The target is the N-acetylglucosamine-specific EIIB component of a phosphotransferase system (PTS) from Ligilactobacillus saerimneri, or possibly one domain of it.

Target sequence: MSTPDIVLTRIDNRLVHGQVGVVWTSAIGANLLLVANDAAAKDELQQELMTATAETAGVGIRFWTLDKTISTIHKASARQHIFLVVKTPADVLTLVKGGVPITEVNVGNMHYSDGKEQISKKVYMDQADKDAINGLIDAGVKVYIKDVPEDKEQVLQKF

Starting minibinder, 93 residues: SELARMLAELSEMIAKVKNRRVRRHLERAVNKLQERLRSMEENGQEELAPAILGQIQKLAEVVELRSLDENEGDDETEAEYAAKLGLVDFDNQ

Predicted complex (target, then binder):
């Protein structure tokens, strides 16, 4: 089995929505959207909406649990260029610890809720989020904030 | 109900979506939401109405973006589409 070509790993609390699936997919040259989220893997309504977005962009989409992503992503063919979409920093850390070869993580959208500190315009974090980001950095993963492809990267340091 | 009216309006907009595969996915989404709405009403679960409204609003966003797509899409099976995209090995796991 070869190493999967994970072109981008993005944290977005809304997963695949609006123009995210189209704009980012085109900009990075991905041909497969992989949504790694346990709730989305069983939510047929969300799956239909995200699939409509992927097919408009002419790319495939799959909805896997975190465990299935860990066990199965290494079976990707060399011609699959994967856009990995994940809901939270903790979920990305789970994938990394499970052996998914993630070297960079784009923090795209993390919603406000009580107890979260604003880190950037669209990124709010509580201590659990910060701990997970620290864990990613300790694992050697470059973590950066970038909302749209045209933005400059804001590389995060440990909290 | 207001939620039923919103879904009926979206169903009419979806019928005008030119991309056949996209239209079929959106039609399935409407059907799923109609079932959730009926289930809520039958079980007296009015506390679910804000969540269903949010899902309808997400559907509306997708419908509006896709109604501008001029591409009619290929008339191919799900298996043919997956093979074209190189996904057969994933599907066999």
């Amino acid at each position: 089995m070869s190493t999967p070509d994970i072109v981008l790993t993005r944290i977005d609390n809304r997963l695949v929505h609006g123009q995210v699936g189209v704009v980012w997919t085109s900009a990075i040259g991905a041909n497969l959207l992989l949504v790694a989220n346990d709730a989305a893997a069983k939510d047929e309504l969300q799956q239909e909406l995200m699939t409509a977005t992927a097919e408009t962009a002419g790319v495939g989409i799959r909805f896997w649990t975190l465990d299935k992503t860990i066990s199965t992503i290494h079976k990707a063919s060399a011609r699959q260029h994967i856009f990995l979409v994940v809901k939270t920093p903790a979920d990305v850390l789970t994938l990394v610890k499970g052996g998914v070869p993630i070297t960079e993580v784009n923090v795209g959208n993390m919603h406000y809720s009580d107890g979260k500190e604003q880190i950037s315009k669209k990124v709010y974090m509580d201590q659990a989020d910060k701990d997970a980001i620290n864990g990613l950095i300790d694992a050697g993963v470059k973590v950066y904030i970038k909302d749209v492809p045209e933005d400059k990267e804001q590389v995060l340091q440990k909290f | 109900s207001e939620l039923a009216r919103m879904l009926a309006e979206l169903s009419e907009m979806i019928a005008k979506v030119k991309n056949r595969r996209v239209r079929r996915h959106l039609e399935r989404a409407v059907n799923k939401l109609q079932e959730r709405l009926r289930s809520m009403e039958e079980n007296g679960q009015e506390e679910l109405a804000p969540a269903i409204l949010g899902q309808i609003q997400k559907l509306a966003e997708v419908v509006e973006l896709r109604s501008l797509d001029e591409n009619e899409g290929d008339d191919e099976t799900e298996a043919e589409y997956a093979a074209k995209l190189g996904l057969v090995d994933f599907d066999n796991q």

The site centres on a target helix that offers nonpolar Leu45, Leu49 and Ala52 beside acidic Glu44, Glu48 and Glu55. The binder's second and third helices lie against it. The fourth helix reaches target Val59, and the tail covers a patch around target Leu32 and Trp64.

All structures and binding outcomes here come from computation, with no experimental measurement behind them.

## Round 1: R66Y

Q: What does R66Y, in the binder's third helix, do to the starting design?

A: Predicted binding is weaker, so the start is retained. Arg66 rests against target Thr56 and hydrogen-bonds to it. Tyrosine gives up that bond, spreads across target Ala52, Thr53 and Thr56, and hydrogen-bonds to Thr53. Despite the added contacts, a rigid ring may be too bulky here.

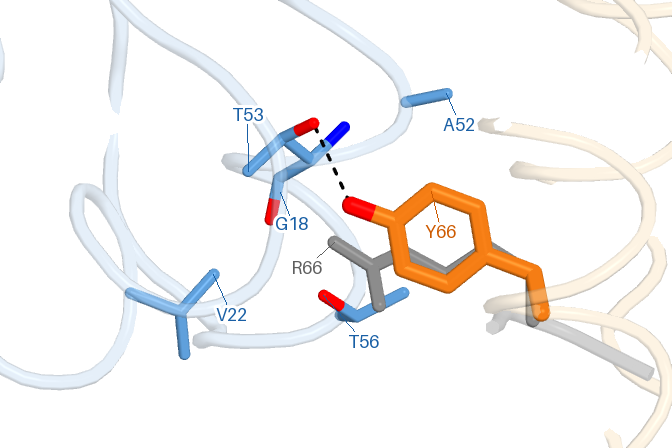
R66Y near target Ala52, Thr53 and Thr56, with the old side chain gray, the new one orange and target residues blue. Each close-up shows one of several predicted models, with close polar atoms joined by dashes; some don't hold up in repeat predictions, and the text doesn't count them.

## Round 2: F90W

Q: How does a larger aromatic ring in the tail, F90W, fare?

A: Predicted binding is about the same, and Phe90 stays. Both rings touch target Leu32, Trp64 and Ala76, while tryptophan trades target Lys75 for Gln80 and Ile82. The patch seems to accept either ring.

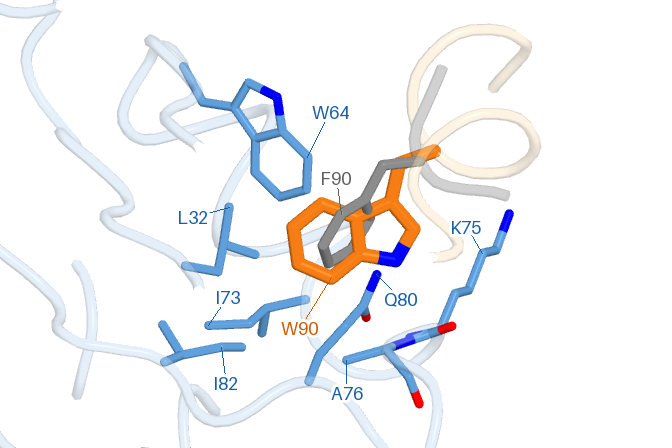
F90W among target Leu32, Trp64, Lys75, Ala76, Gln80 and Ile82.

## Round 3: H25R

Q: What follows from H25R, which adds positive charge to the second helix?

A: The variant is predicted to bind worse and is dropped. His25 hydrogen-bonds to target Glu48 and Glu55 and touches Thr51. Arginine forms salt bridges with both glutamates, but binder Arg28 stops packing against Glu48. The neighbouring arginines may compete for one acidic partner.

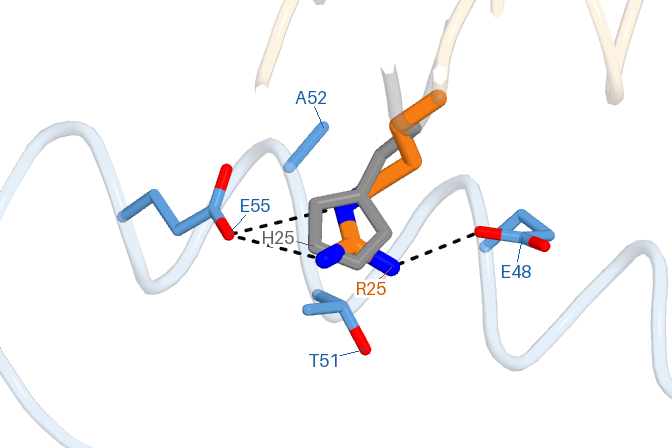
H25R beside target Glu48, Thr51, Ala52 and Glu55.

## Round 4: L85R

Q: L85R puts a charged side chain in place of a leucine in the fourth helix. What happens?

A: Predicted binding is far stronger, making this the best design so far. Leucine touches only target Val59, whereas arginine extends along Gly58, Val59 and Gly60. Glycines leave backbone exposed, which may suit a long side chain with a polar tip.

Nearby, binder Tyr81 gains a hydrogen bond to target Glu55, and the backbone of binder Lys84 gains one to target Asn31. These gains apparently outweigh the loss of polar links from binder Arg21 and His25 to target Glu55, and from binder Arg66 to target Thr56.

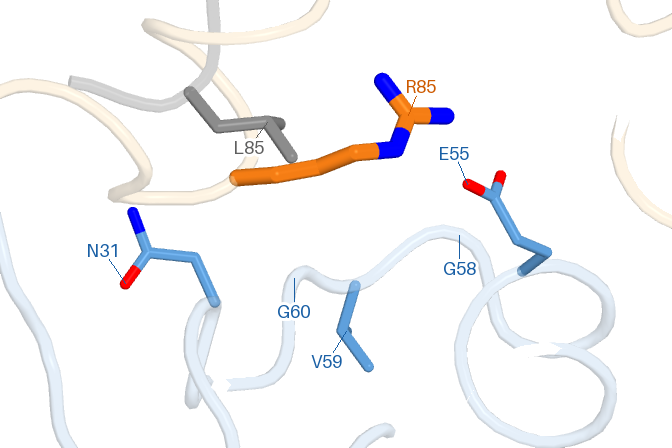
L85R with target Asn31, Glu55, Gly58, Val59 and Gly60.

## Round 5: R36K

Q: With Arg85 carried forward, what does R36K do in the second helix?

A: The modelled interaction is essentially unchanged, so Arg36 remains. Arginine lies against target Leu45, which the shorter lysine only grazes. That contact probably contributes little.

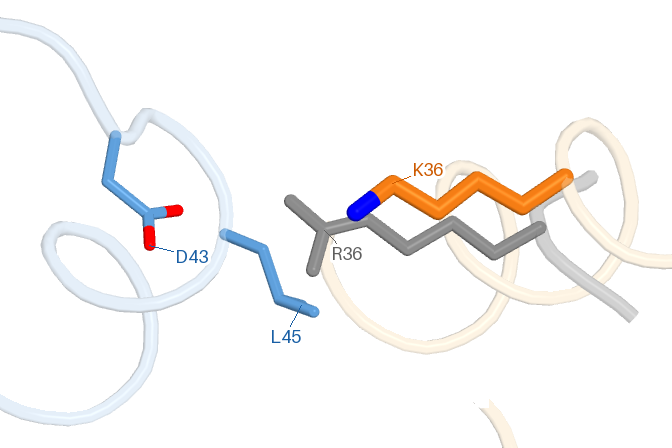
R36K next to target Asp43 and Leu45.

## Round 6: A29K

Q: How does the second helix respond to A29K?

A: This mutation is predicted to weaken binding greatly and is discarded. Ala29 sits against target Leu49. The lysine variant cannot be placed reliably on the target, so its contacts are unknown. A likely explanation is that a long, charged side chain cannot fit a nonpolar space suited to a methyl group.

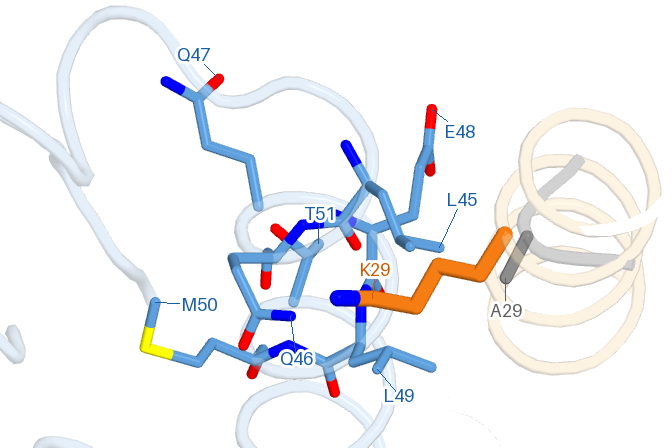
A29K laid onto the earlier design's pose, near target Leu45, Glu48 and Leu49.

## Round 7: R85Q

Q: What is the effect of R85Q, a shorter, neutral side chain in the fourth helix?

A: It is inferior by the score, and Arg85 is kept. Glutamine makes no lasting contact where arginine covers target Gly58 through Gly60. Backbone hydrogen bonds from binder Lys84 to target Asn31 and from binder Leu87 to target Arg62 also disappear. Polarity alone seems insufficient: arginine's reach, its charge or both may matter.

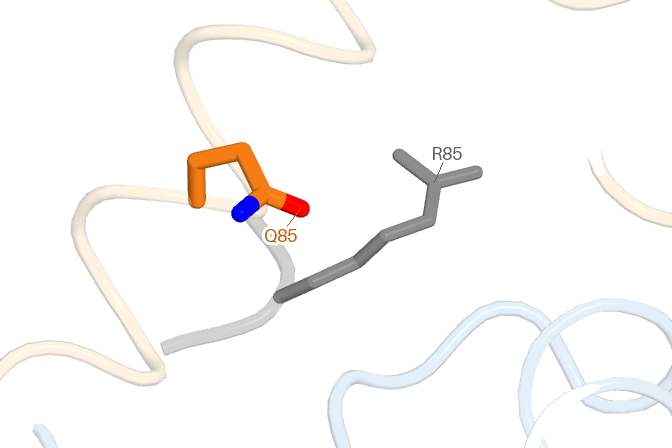
R85Q, with the old binder laid onto the new pose and no target residue close enough to draw.

## Round 8: N92A

Q: Does N92A, near the end of the tail, make a difference?

A: Predicted binding holds level, and the mutation is not adopted. Neither asparagine nor alanine engages the target consistently, so there is probably little to lose by removing the amide.

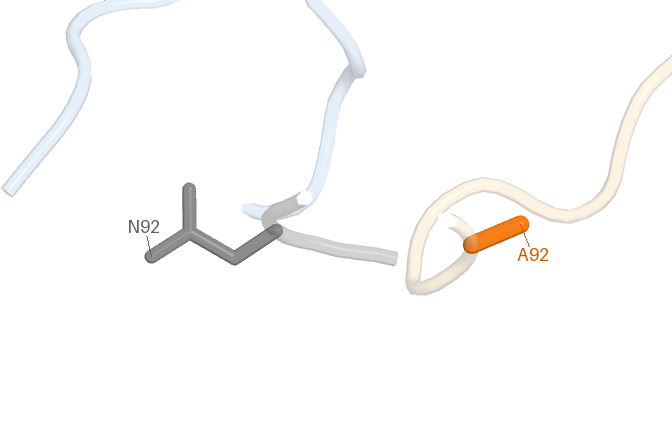
N92A, with the old binder overlaid on the new pose and no target residue in range.

## Round 9: R36H

Q: What about a ring in the second helix, through R36H?

A: The variant is predicted to bind about equally well, and Arg36 stays. Histidine only brushes target Leu45, where arginine packs. Elsewhere, binder Gln55 gains a hydrogen bond to target Gln46, while binder Leu87 loses its backbone bond to target Arg62. Together with R36K, this suggests a tolerant position.

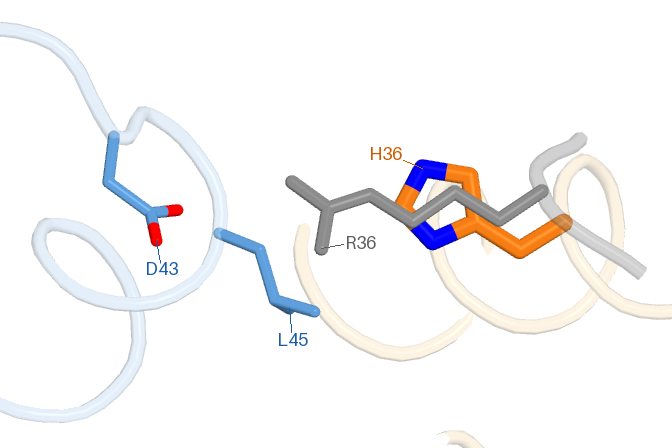
R36H beside target Asp43 and Leu45.

## Round 10: F90Q

Q: F90Q exchanges the tail's aromatic ring for an amide. How does it compare?

A: The modelled interaction gets weaker, so Phe90 is retained. In the best design so far, the ring touches target Leu32, Arg62, Trp64, Lys75, Ala76 and Gln80. Glutamine holds none of these steadily, and binder Lys84 loses its bond to target Asn31. A polar amide may be a poor match for the patch's nonpolar centre.

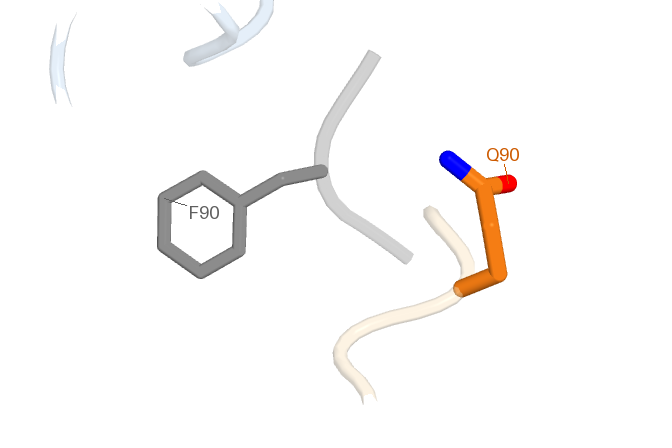
F90Q, with the old binder placed on the new pose and no target residue near enough to show.

## Round 11: G86S

Q: What does G86S do just beyond the fourth helix?

A: It is predicted to weaken binding and is set aside. The backbone of Gly86 hydrogen-bonds to target Gln80, but serine finds no stable partner, and the bond from binder Lys84 to target Asn31 goes too. Glycine may permit a turn that serine makes less easily.

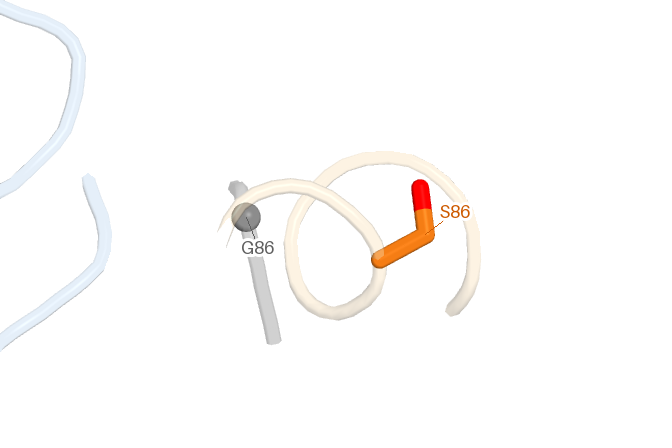
G86S, with the old binder superimposed on the new pose and no target residue nearby.

## Round 12: R66A

Q: What happens when R66A shortens a side chain in the third helix?

A: The variant is predicted to bind better and becomes the best design so far, carrying both L85R and R66A. By this stage Arg66 touches target Thr56 without a hydrogen bond, and alanine scarcely reaches it. No new contact explains the gain. Since tyrosine is unfavorable here, reduced crowding is one possibility.

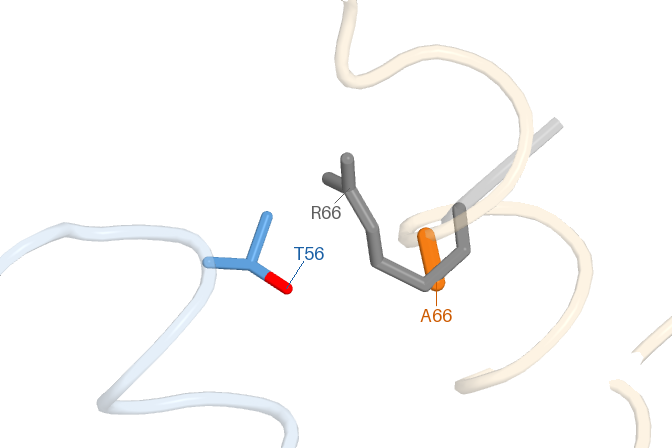
R66A beside target Thr56.

## Round 13: V22Y

Q: On that design, how does V22Y in the second helix fare?

A: Predicted binding is much weaker, and Val22 stays. Valine rests on target Glu55. Tyrosine keeps that contact, hydrogen-bonds to the Glu55 backbone and reaches target Thr56, but binder Asp69 loses its own contact with Thr56. The ring may disturb the local fit by more than a hydrogen bond can repay.

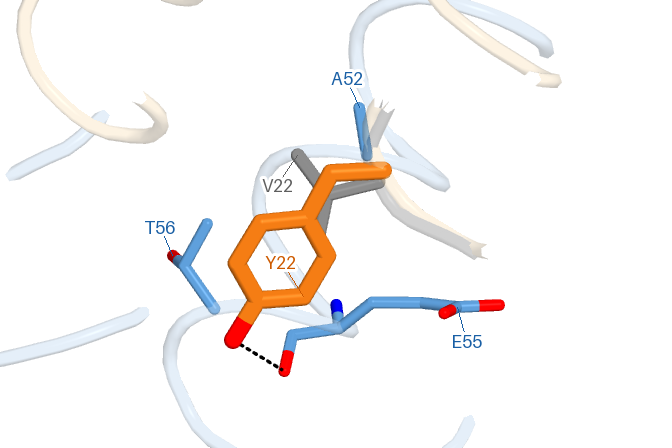
V22Y near target Ala52, Glu55 and Thr56.

## Round 14: F90G

Q: F90G removes a tail side chain altogether. What is the result?

A: The two designs are comparable by the score, and Phe90 is carried on. Glycine gives up the ring's contacts, including those with target Leu32 and Trp64, and binder Lys84 and Leu87 lose their backbone bonds to the target. Binder Gln93 gains one to target Lys68. The contacts do not explain why glycine is tolerated when glutamine, in an earlier design, is not.

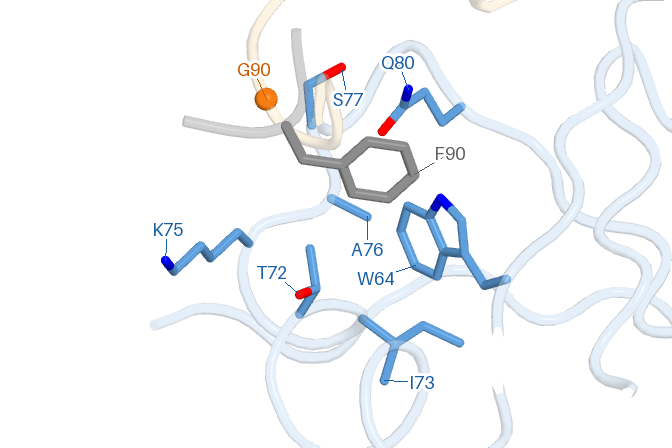
F90G with target Trp64, Thr72, Lys75, Ala76 and Gln80.

## Round 15: D91Q

Q: What comes of removing a negative charge from the tail with D91Q?

A: Predicted binding hardly moves, so Asp91 remains. Aspartate has no persistent target contact in this design, and glutamine merely skims target Lys75. The charge appears unimportant here.

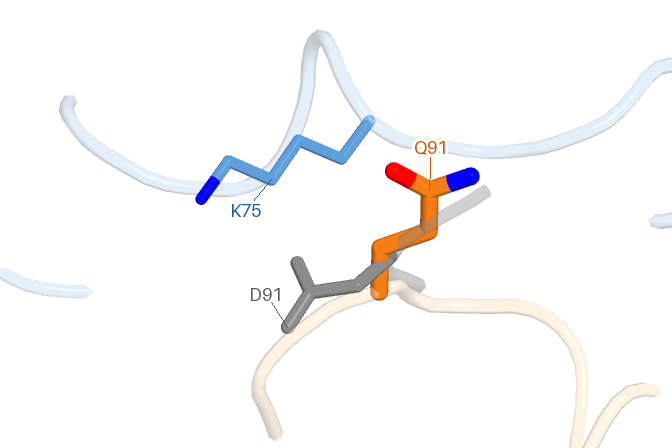
D91Q near target Lys75.

## Round 16: L59M

Q: How does L59M in the third helix compare?

A: The modelled interaction is about as strong as before, and Leu59 is kept. Both side chains lie against target Leu49, and their similar size and nonpolar character probably let them serve the same role.

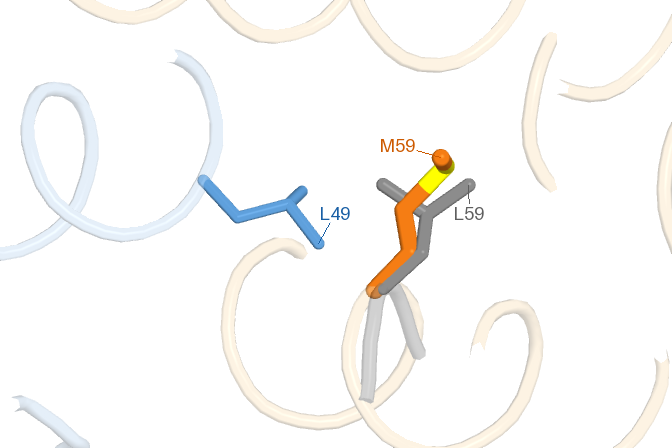
L59M against target Leu49.

## What this target wants from a binder

The best design overall carries L85R and R66A and is predicted to bind far better than the start, with a confidently modelled interface.

Final sequence: SELARMLAELSEMIAKVKNRRVRRHLERAVNKLQERLRSMEENGQEELAPAILGQIQKLAEVVELASLDENEGDDETEAEYAAKRGLVDFDNQ

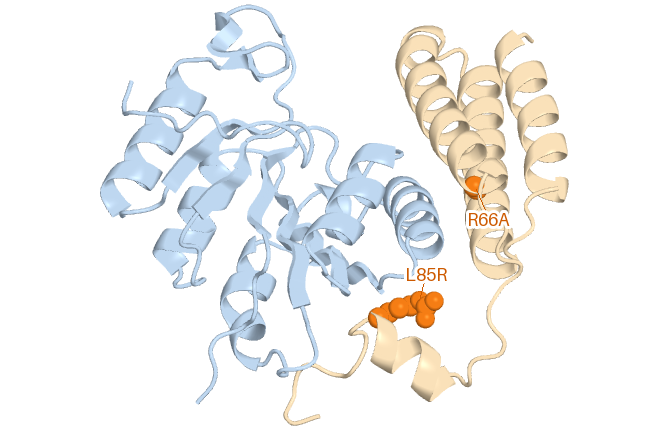
The final complex, with the target pale blue, the binder pale orange and the side chains changed by R66A and L85R as orange spheres.

The predictions favor a close nonpolar fit along the target helix: binder Ala29 and Leu59 on target Leu49, binder Leu26 and Val62 on target Ala52, and binder Leu33 on target Leu45. Methionine also serves at position 59. Alongside, binder His25, Lys32 and Arg36 pair with target Glu48, Glu44 and Asp43, respectively, although position 36 accepts lysine or histidine.

The largest predicted gain comes from arginine at binder position 85, along target Gly58 through Gly60. Glycine is preferred next to it at 86, amid backbone hydrogen bonds to the target, and alanine is preferred at 66. An aromatic ring at binder position 90 covers target Leu32 and Trp64, but the glycine result suggests it is dispensable. Binder positions 91 and 92 appear permissive.

The predictions argue most strongly against tyrosine at binder position 22 and lysine at 29, and also against arginine at 25, tyrosine at 66, serine at 86 and glutamine at 85 or 90. At positions 22, 25 and 66, they favor the smaller side chain even when a larger one adds contacts.